Target, a helix-turn-helix domain-containing protein from Streptococcus suis: MALGNKEIMAENIKYFMDKKGVDRNQLCADLDLKYMTVSDWINAKSYPRIDKIELLANYFGVSKSDLVEPRNSPTKEHPSTIDLSNLRERVVLFDGKPLSDEDVEKITKIIELSLEVSASEDK

Starting design, a 94-residue minibinder: SVREALLRILRLLKRLMEHILRRLKRLPDSPRTRRLINEIKITIKNLDDVYDRVENSPDATDEELVFWVVDFLLDQANVVFEAHDYAEEEEANQ

This is the structural model for those sequences.
Amino acid sequence: MALGNKEIMAENIKYFMDKKGVDRNQLCADLDLKYMTVSDWINAKSYPRIDKIELLANYFGVSKSDLVEPRNSPTKEHPSTIDLSNLRERVVLFDGKPLSDEDVEKITKIIELSLEVSASEDK
Amino acid sequence: SVREALLRILRLLKRLMEHILRRLKRLPDSPRTRRLINEIKITIKNLDDVYDRVENSPDATDEELVFWVVDFLLDQANVVFEAHDYAEEEEANQ
Repeated sequence: MALGNKEIMAENIKYFMDKKGVDRNQLCADLDLKYMTVSDWINAKSYPRIDKIELLANYFGVSKSDLVEPRNSPTKEHPSTIDLSNLRERVVLFDGKPLSDEDVEKITKIIELSLEVSASEDK
Repeated sequence: SVREALLRILRLLKRLMEHILRRLKRLPDSPRTRRLINEIKITIKNLDDVYDRVENSPDATDEELVFWVVDFLLDQANVVFEAHDYAEEEEANQ
């Protein structure tokens, strides 16, 4: 199996996070990890070191091979079911494309709230 | 520069998070209030980590800097909106 594949590791971490029902905040807090370290793993920008792979495996209750190997069997089993649960996030996370209208709306709203608070609550 | 603009955005967001946290802390104690307080505290800690990366990565391209901040904003949006909306609704009910 292709040990050290960042894209496979990123996909597996996201898969087990979804299955466990934890987001990045919870993962970072539970394992005492820095946010940008987890972000780099999830966005396939870096590959976790062996001690972090052990930490993640124990946290998810899986083996290290479950993290490092493709979720699909090496015997080329192709699932027919489309997983739509994270479609929006997948477009954002894998996207060399412009942000979706929905994503722009979220960013705009966060910035507007921040400016409103800054204007009314001067320090 | 793009770096300085992004750092300003992160500082504005931190002020928003601290504002929401103060509002939540004034509400009657409940399991949901305690959960949201904890979530916002974690978001602030994580924002500080993003801020440090943006500030301390002199070789990062503008595209990388924007990616880090936008990824964080989108990842945290639902936590921020839930906490804000909850504080608004609970204050209106008091």

The binder's three helices meet two regions of the target. Helices 2 and 3 face a largely polar patch running from R24 to K45, while helices 1 and 3 lie against the target's C-terminal stretch, around I110 and L113. All structures and binding effects here are computed and would need confirming by experiment.

## Mutant 1: R53I and F81W

Binder R53 packs against target M36 and forms a salt bridge with D40, while F81 nestles among K106, K109, I110 and L113. Are R to I at position 53 and F to W at position 81 neutral for binding?

Prediction: No, together they are very detrimental. I53 keeps M36 but loses the salt bridge, and the bulkier W81 holds only K109 and L113. Either loss could be responsible.

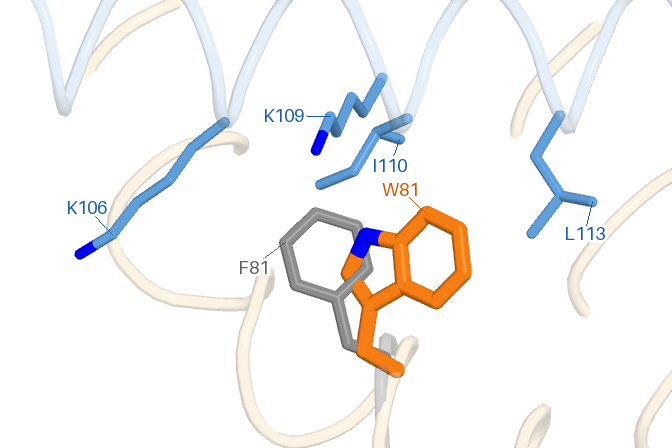
F81W beside target K106, K109, I110 and L113, with the old side chain gray, the new one orange and target residues blue. Only one of the repeated predictions is pictured each time, with dashes for its possible hydrogen bonds; the text goes by what most predictions agree on, which may be fewer bonds.

## Mutant 2: E39Q and V79L

Binder E39, in helix 2, sits near the like-charged target D23, and V79, in helix 3, grazes N25. Do E to Q at position 39 and V to L at position 79 reduce affinity?

Prediction: No, they raise it, and this mutant becomes the baseline. Both new residues touch the target only lightly. Neutral glutamine plausibly relieves repulsion from D23, though leucine may also contribute.

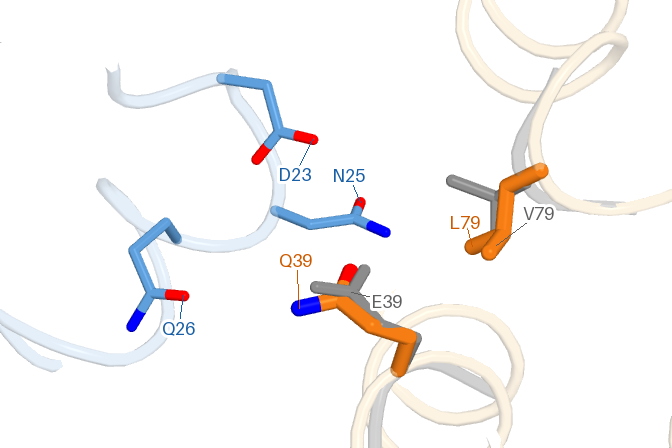
E39Q and V79L with target D23, N25 and Q26.

## Mutant 3: D75Y

In helix 3, binder D75 makes a salt bridge with target R24 and a hydrogen bond with Y35. Does D to Y at position 75 improve recognition of the target?

Prediction: No, recognition worsens sharply. Tyrosine packs against D23 and R24 and hydrogen-bonds to the R24 backbone, but both original polar links disappear. The new contacts seem a poor trade for a compact negative charge beside arginine.

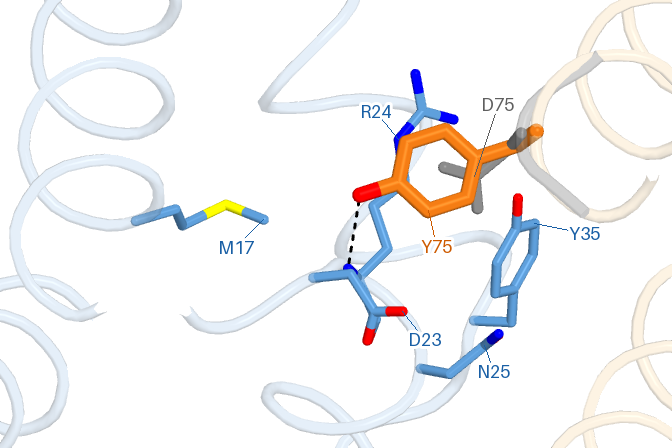
D75Y with target M17, D23, R24, N25 and Y35.

## Mutant 4: D49L and L74F

Binder D49, in helix 2, rests against target K34, Y35 and M36 and hydrogen-bonds to the backbone of the latter two. L74 packs against D103, K106 and I107. Should D to L at position 49 and L to F at position 74 go into affinity maturation?

Prediction: No; they seem to undermine binding badly. Leucine cannot make those hydrogen bonds and hardly reaches the target, while F74 retains only D103. Both sites may share the blame.

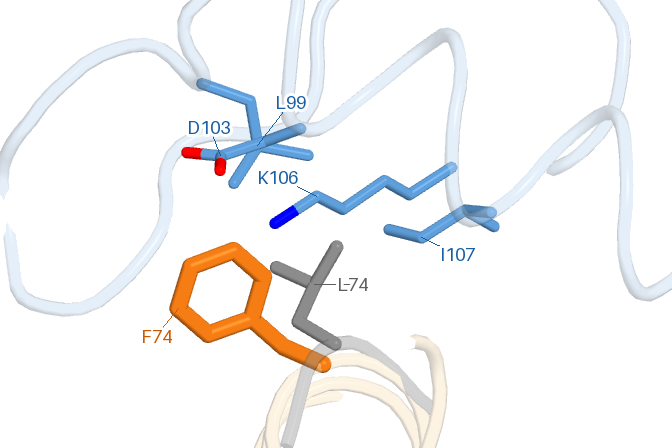
L74F with target L99, D103, K106 and I107.

## Mutant 5: D49W

The baseline's D49 bonds to the backbone of target Y35 and M36. Is D to W at position 49 a neutral change?

Prediction: No, it is highly detrimental. Tryptophan packs against K34 and Y35 but makes neither hydrogen bond. Backbone NH groups at the start of a helix favor an acceptor such as a carboxylate, which may be why an aromatic ring cannot stand in.

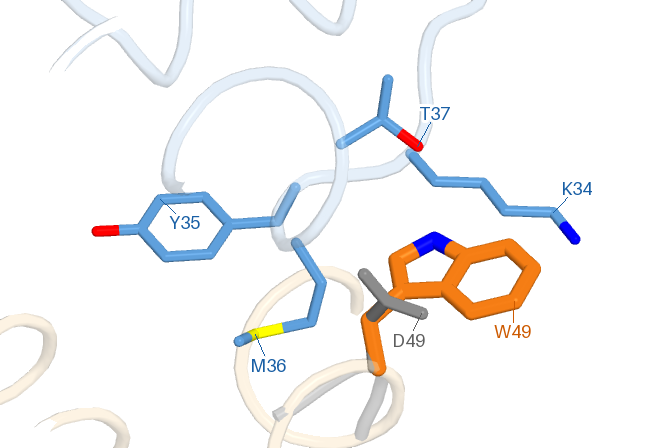
D49W with target K34, Y35, M36 and T37.

## Mutant 6: D49E and L74H

Binder D49 grips the target backbone at Y35 and M36, and L74 lies against D103, K106 and I107. Do D to E at position 49 and L to H at position 74 lower affinity?

Prediction: Yes, they lower it. Glutamate preserves the backbone bonds, perhaps limiting the damage, but stops packing against M36. Histidine trades leucine's packing for a hydrogen bond to D103. Their separate costs are unknown.

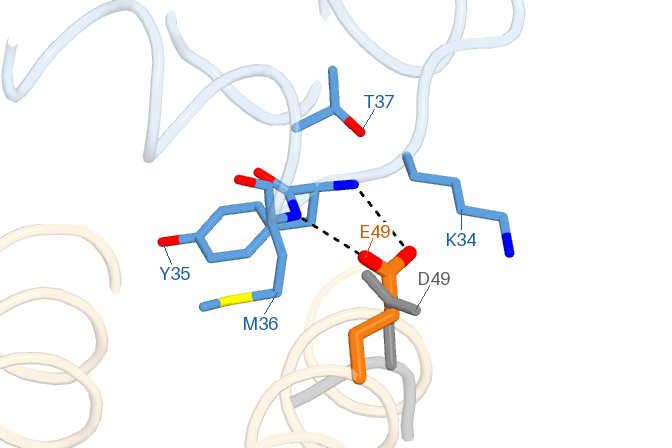
D49E with target K34, Y35, M36 and T37.

## Mutant 7: L16K and D71N

Binder L16, in helix 1, covers target L113, S114 and V117. D71, in helix 3, forms a salt bridge with R24 and hydrogen bonds with S39 and N43. Do L to K at position 16 and D to N at position 71 improve recognition?

Prediction: No, recognition gets much worse. N71 hydrogen-bonds to the same partners and touches F94, but lacks the charge. K16 loses V117, and neighboring L12 and R15 lose contacts too. A broken salt bridge, a charge on a greasy surface, or both could explain it.

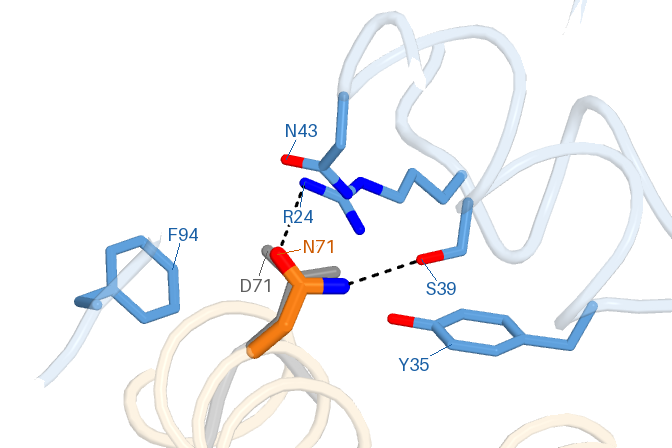
D71N with target R24, Y35, S39, N43 and F94.

## Mutant 8: H19R and L79A

Binder H19, in helix 1, leans on target V117, and L79 brushes N25. Do H to R at position 19 and L to A at position 79 belong in affinity maturation?

Prediction: No; they seem to weaken binding. R19 still meets V117, A79 has no lasting target contact, and binder R15 stops packing against S118. These small shifts offer no clear explanation.

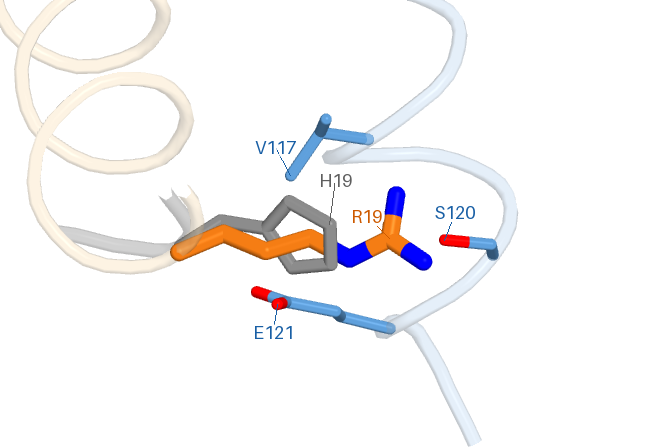
H19R with target V117, S120 and E121.

## Mutant 9: L73G

In helix 3, binder L73 packs against target I110. Is L to G at position 73 neutral as far as binding goes?

Prediction: Yes, roughly neutral, and the baseline stays. Glycine scarcely touches I110, so this contact appears dispensable, perhaps because binder F81 also covers that residue.

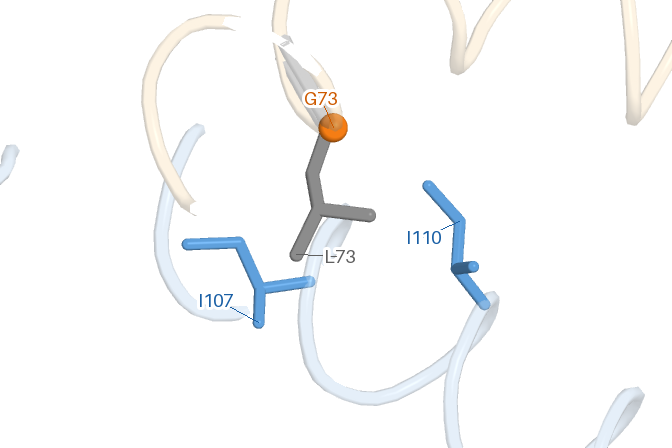
L73G with target I107 and I110.

## Mutant 10: L12Q

Binder L12, in helix 1, sits against target L115. Does L to Q at position 12 reduce affinity?

Prediction: No, it leaves it about as is, so the replacement is not kept. Glutamine gives up L115 and only skims S114 and S118, suggesting that this hydrophobic contact adds little.

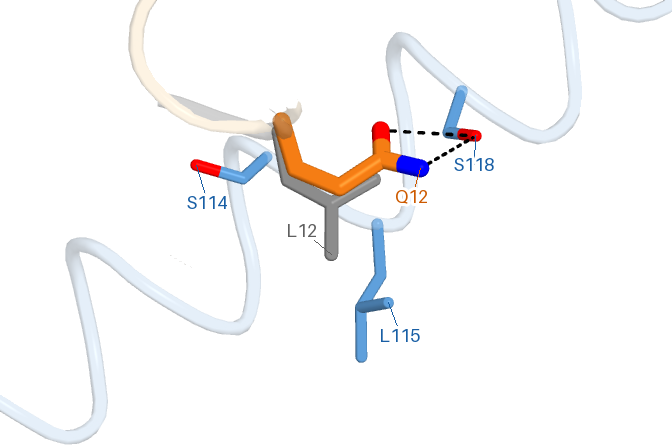
L12Q with target S114, L115 and S118.

## Mutant 11: R22A

Binder R22, in helix 1, forms a salt bridge with target E121. Does R to A at position 22 improve recognition?

Prediction: No; recognition is essentially unaffected, and arginine stays. Alanine makes no stable contact. A salt bridge this near the target's terminus may be too exposed to water to be worth much.

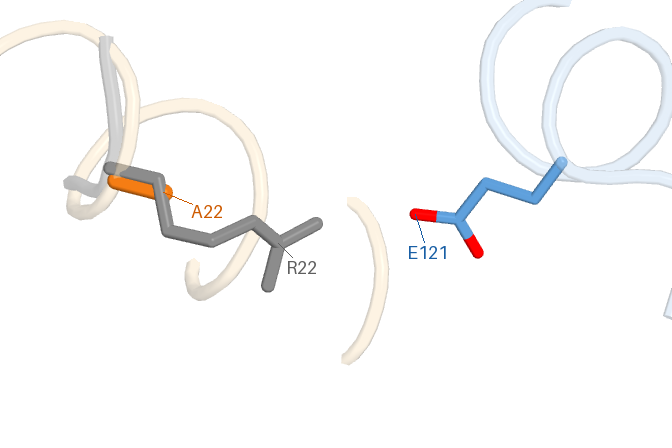
R22A with target E121.

## Mutant 12: D49A

Binder D49 both packs and hydrogen-bonds at target Y35 and M36. Should D to A at position 49 go into affinity maturation?

Prediction: No; it seems to undermine binding severely. Alanine merely grazes M36, and binder I42 loses target A29. Since small and large side chains both fare poorly here, the missing backbone bonds are a likelier cause than crowding.

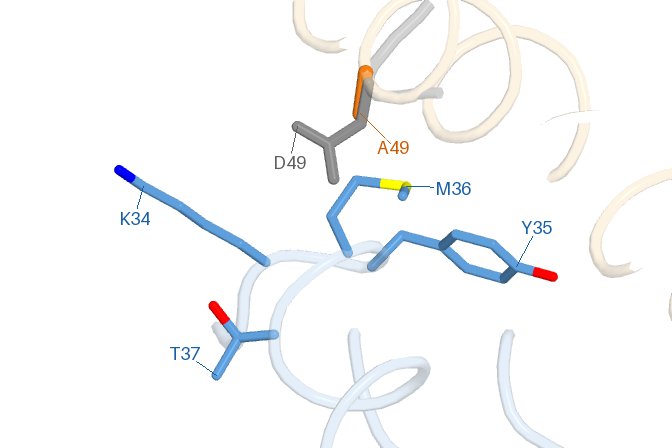
D49A with target K34, Y35, M36 and T37.

## Mutant 13: L13I

Binder L13, in helix 1, makes glancing contact with target I110 and S114. Is L to I at position 13 a neutral change?

Prediction: Yes, about neutral, and it is not carried forward. Isoleucine packs against I110, but binder L16, I42 and L73 lose V117, A29 and I110 respectively. The gain and losses may cancel.

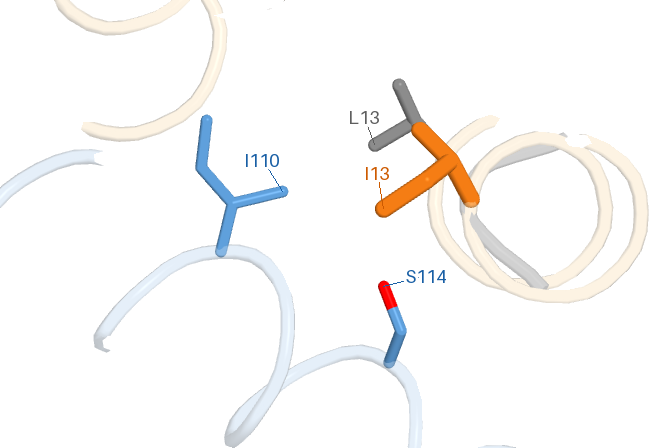
L13I with target I110 and S114.

## Mutant 14: H19R and W68N

Binder H19 touches target V117, and W68, in helix 3, touches M36. Do H to R at position 19 and W to N at position 68 reduce affinity?

Prediction: No, it stays much the same, and neither is kept. Both new residues retain their partners, so tryptophan's bulk looks unnecessary. Tolerance of R19 here also hints, without proof, that L79A was the liability in mutant 8.

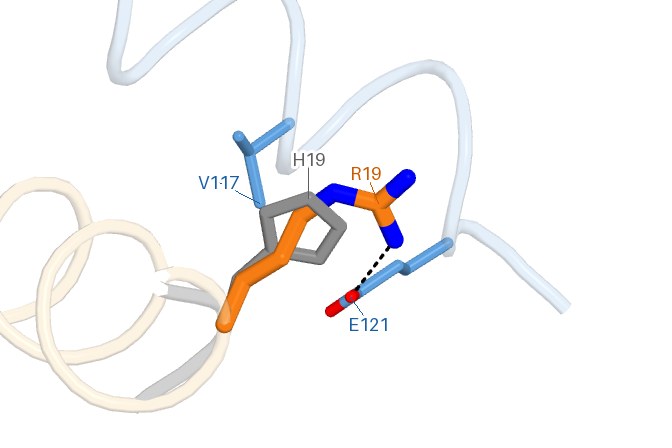
H19R with target V117 and E121.

## Mutant 15: F72I

In helix 3, binder F72 packs against target Y35. Does F to I at position 72 confer improved recognition?

Prediction: No, recognition worsens. Isoleucine still touches Y35, but its branched shape probably fits the tyrosine ring less well than a flat aromatic face does.

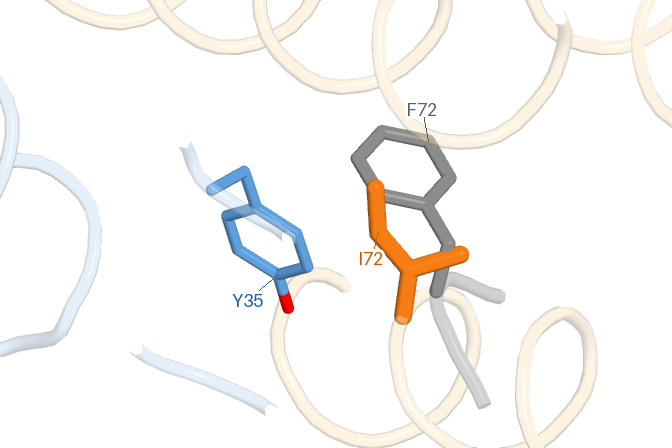
F72I with target Y35.

## Mutant 16: T43S

Binder T43, in helix 2, hydrogen-bonds to target N25. Should T to S at position 43 go into affinity maturation?

Prediction: Yes; it seems to boost binding and becomes the baseline. Serine loses the hydrogen bond and hardly touches N25, so the contacts do not explain the gain. Binder N46 and Q76 still bond to N25.

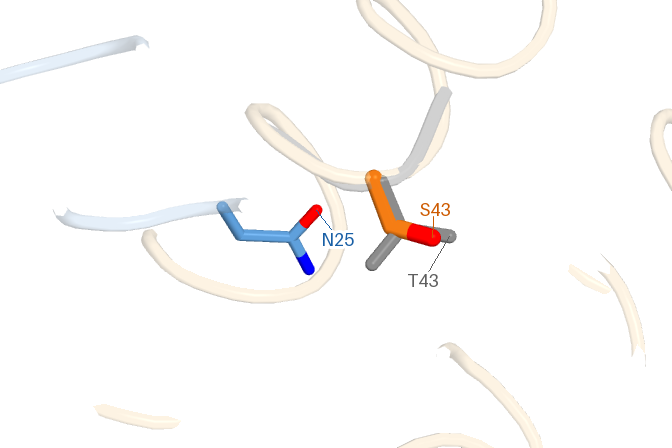
T43S with target N25.

## What this target wants

The best design carries E39Q, V79L and T43S. It is predicted to bind better than the start, with a confidently modelled interface.

Final design: SVREALLRILRLLKRLMEHILRRLKRLPDSPRTRRLINQIKISIKNLDDVYDRVENSPDATDEELVFWVVDFLLDQANLVFEAHDYAEEEEANQ

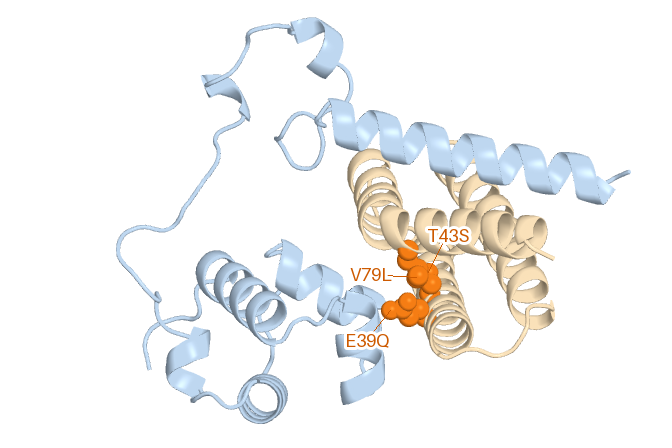
The final complex, with the target pale blue, the binder pale orange and the changed side chains as orange spheres.

The predictions favor a precise fit to the target's polar patch. The clearest preferences are binder D49, bonding to the backbone of Y35 and M36; D75, pairing with R24 and Y35; and aromatic F72 against Y35. Avoid trading either aspartate for a nonpolar or aromatic side chain.

On evidence from paired replacements only, the predictions also favor keeping the binder's charged R53 and D71, opposite target D40 and R24, and its hydrophobic L16, L74 and F81 along the target's C-terminal stretch. Charge at 16 and larger rings at 74 or 81 look risky.

Near target D23 and N25, the models prefer serine at binder position 43, and neutral Q39 together with L79. Binder positions 12, 13, 19, 22, 68 and 73 appear more forgiving, at least of the replacements tried.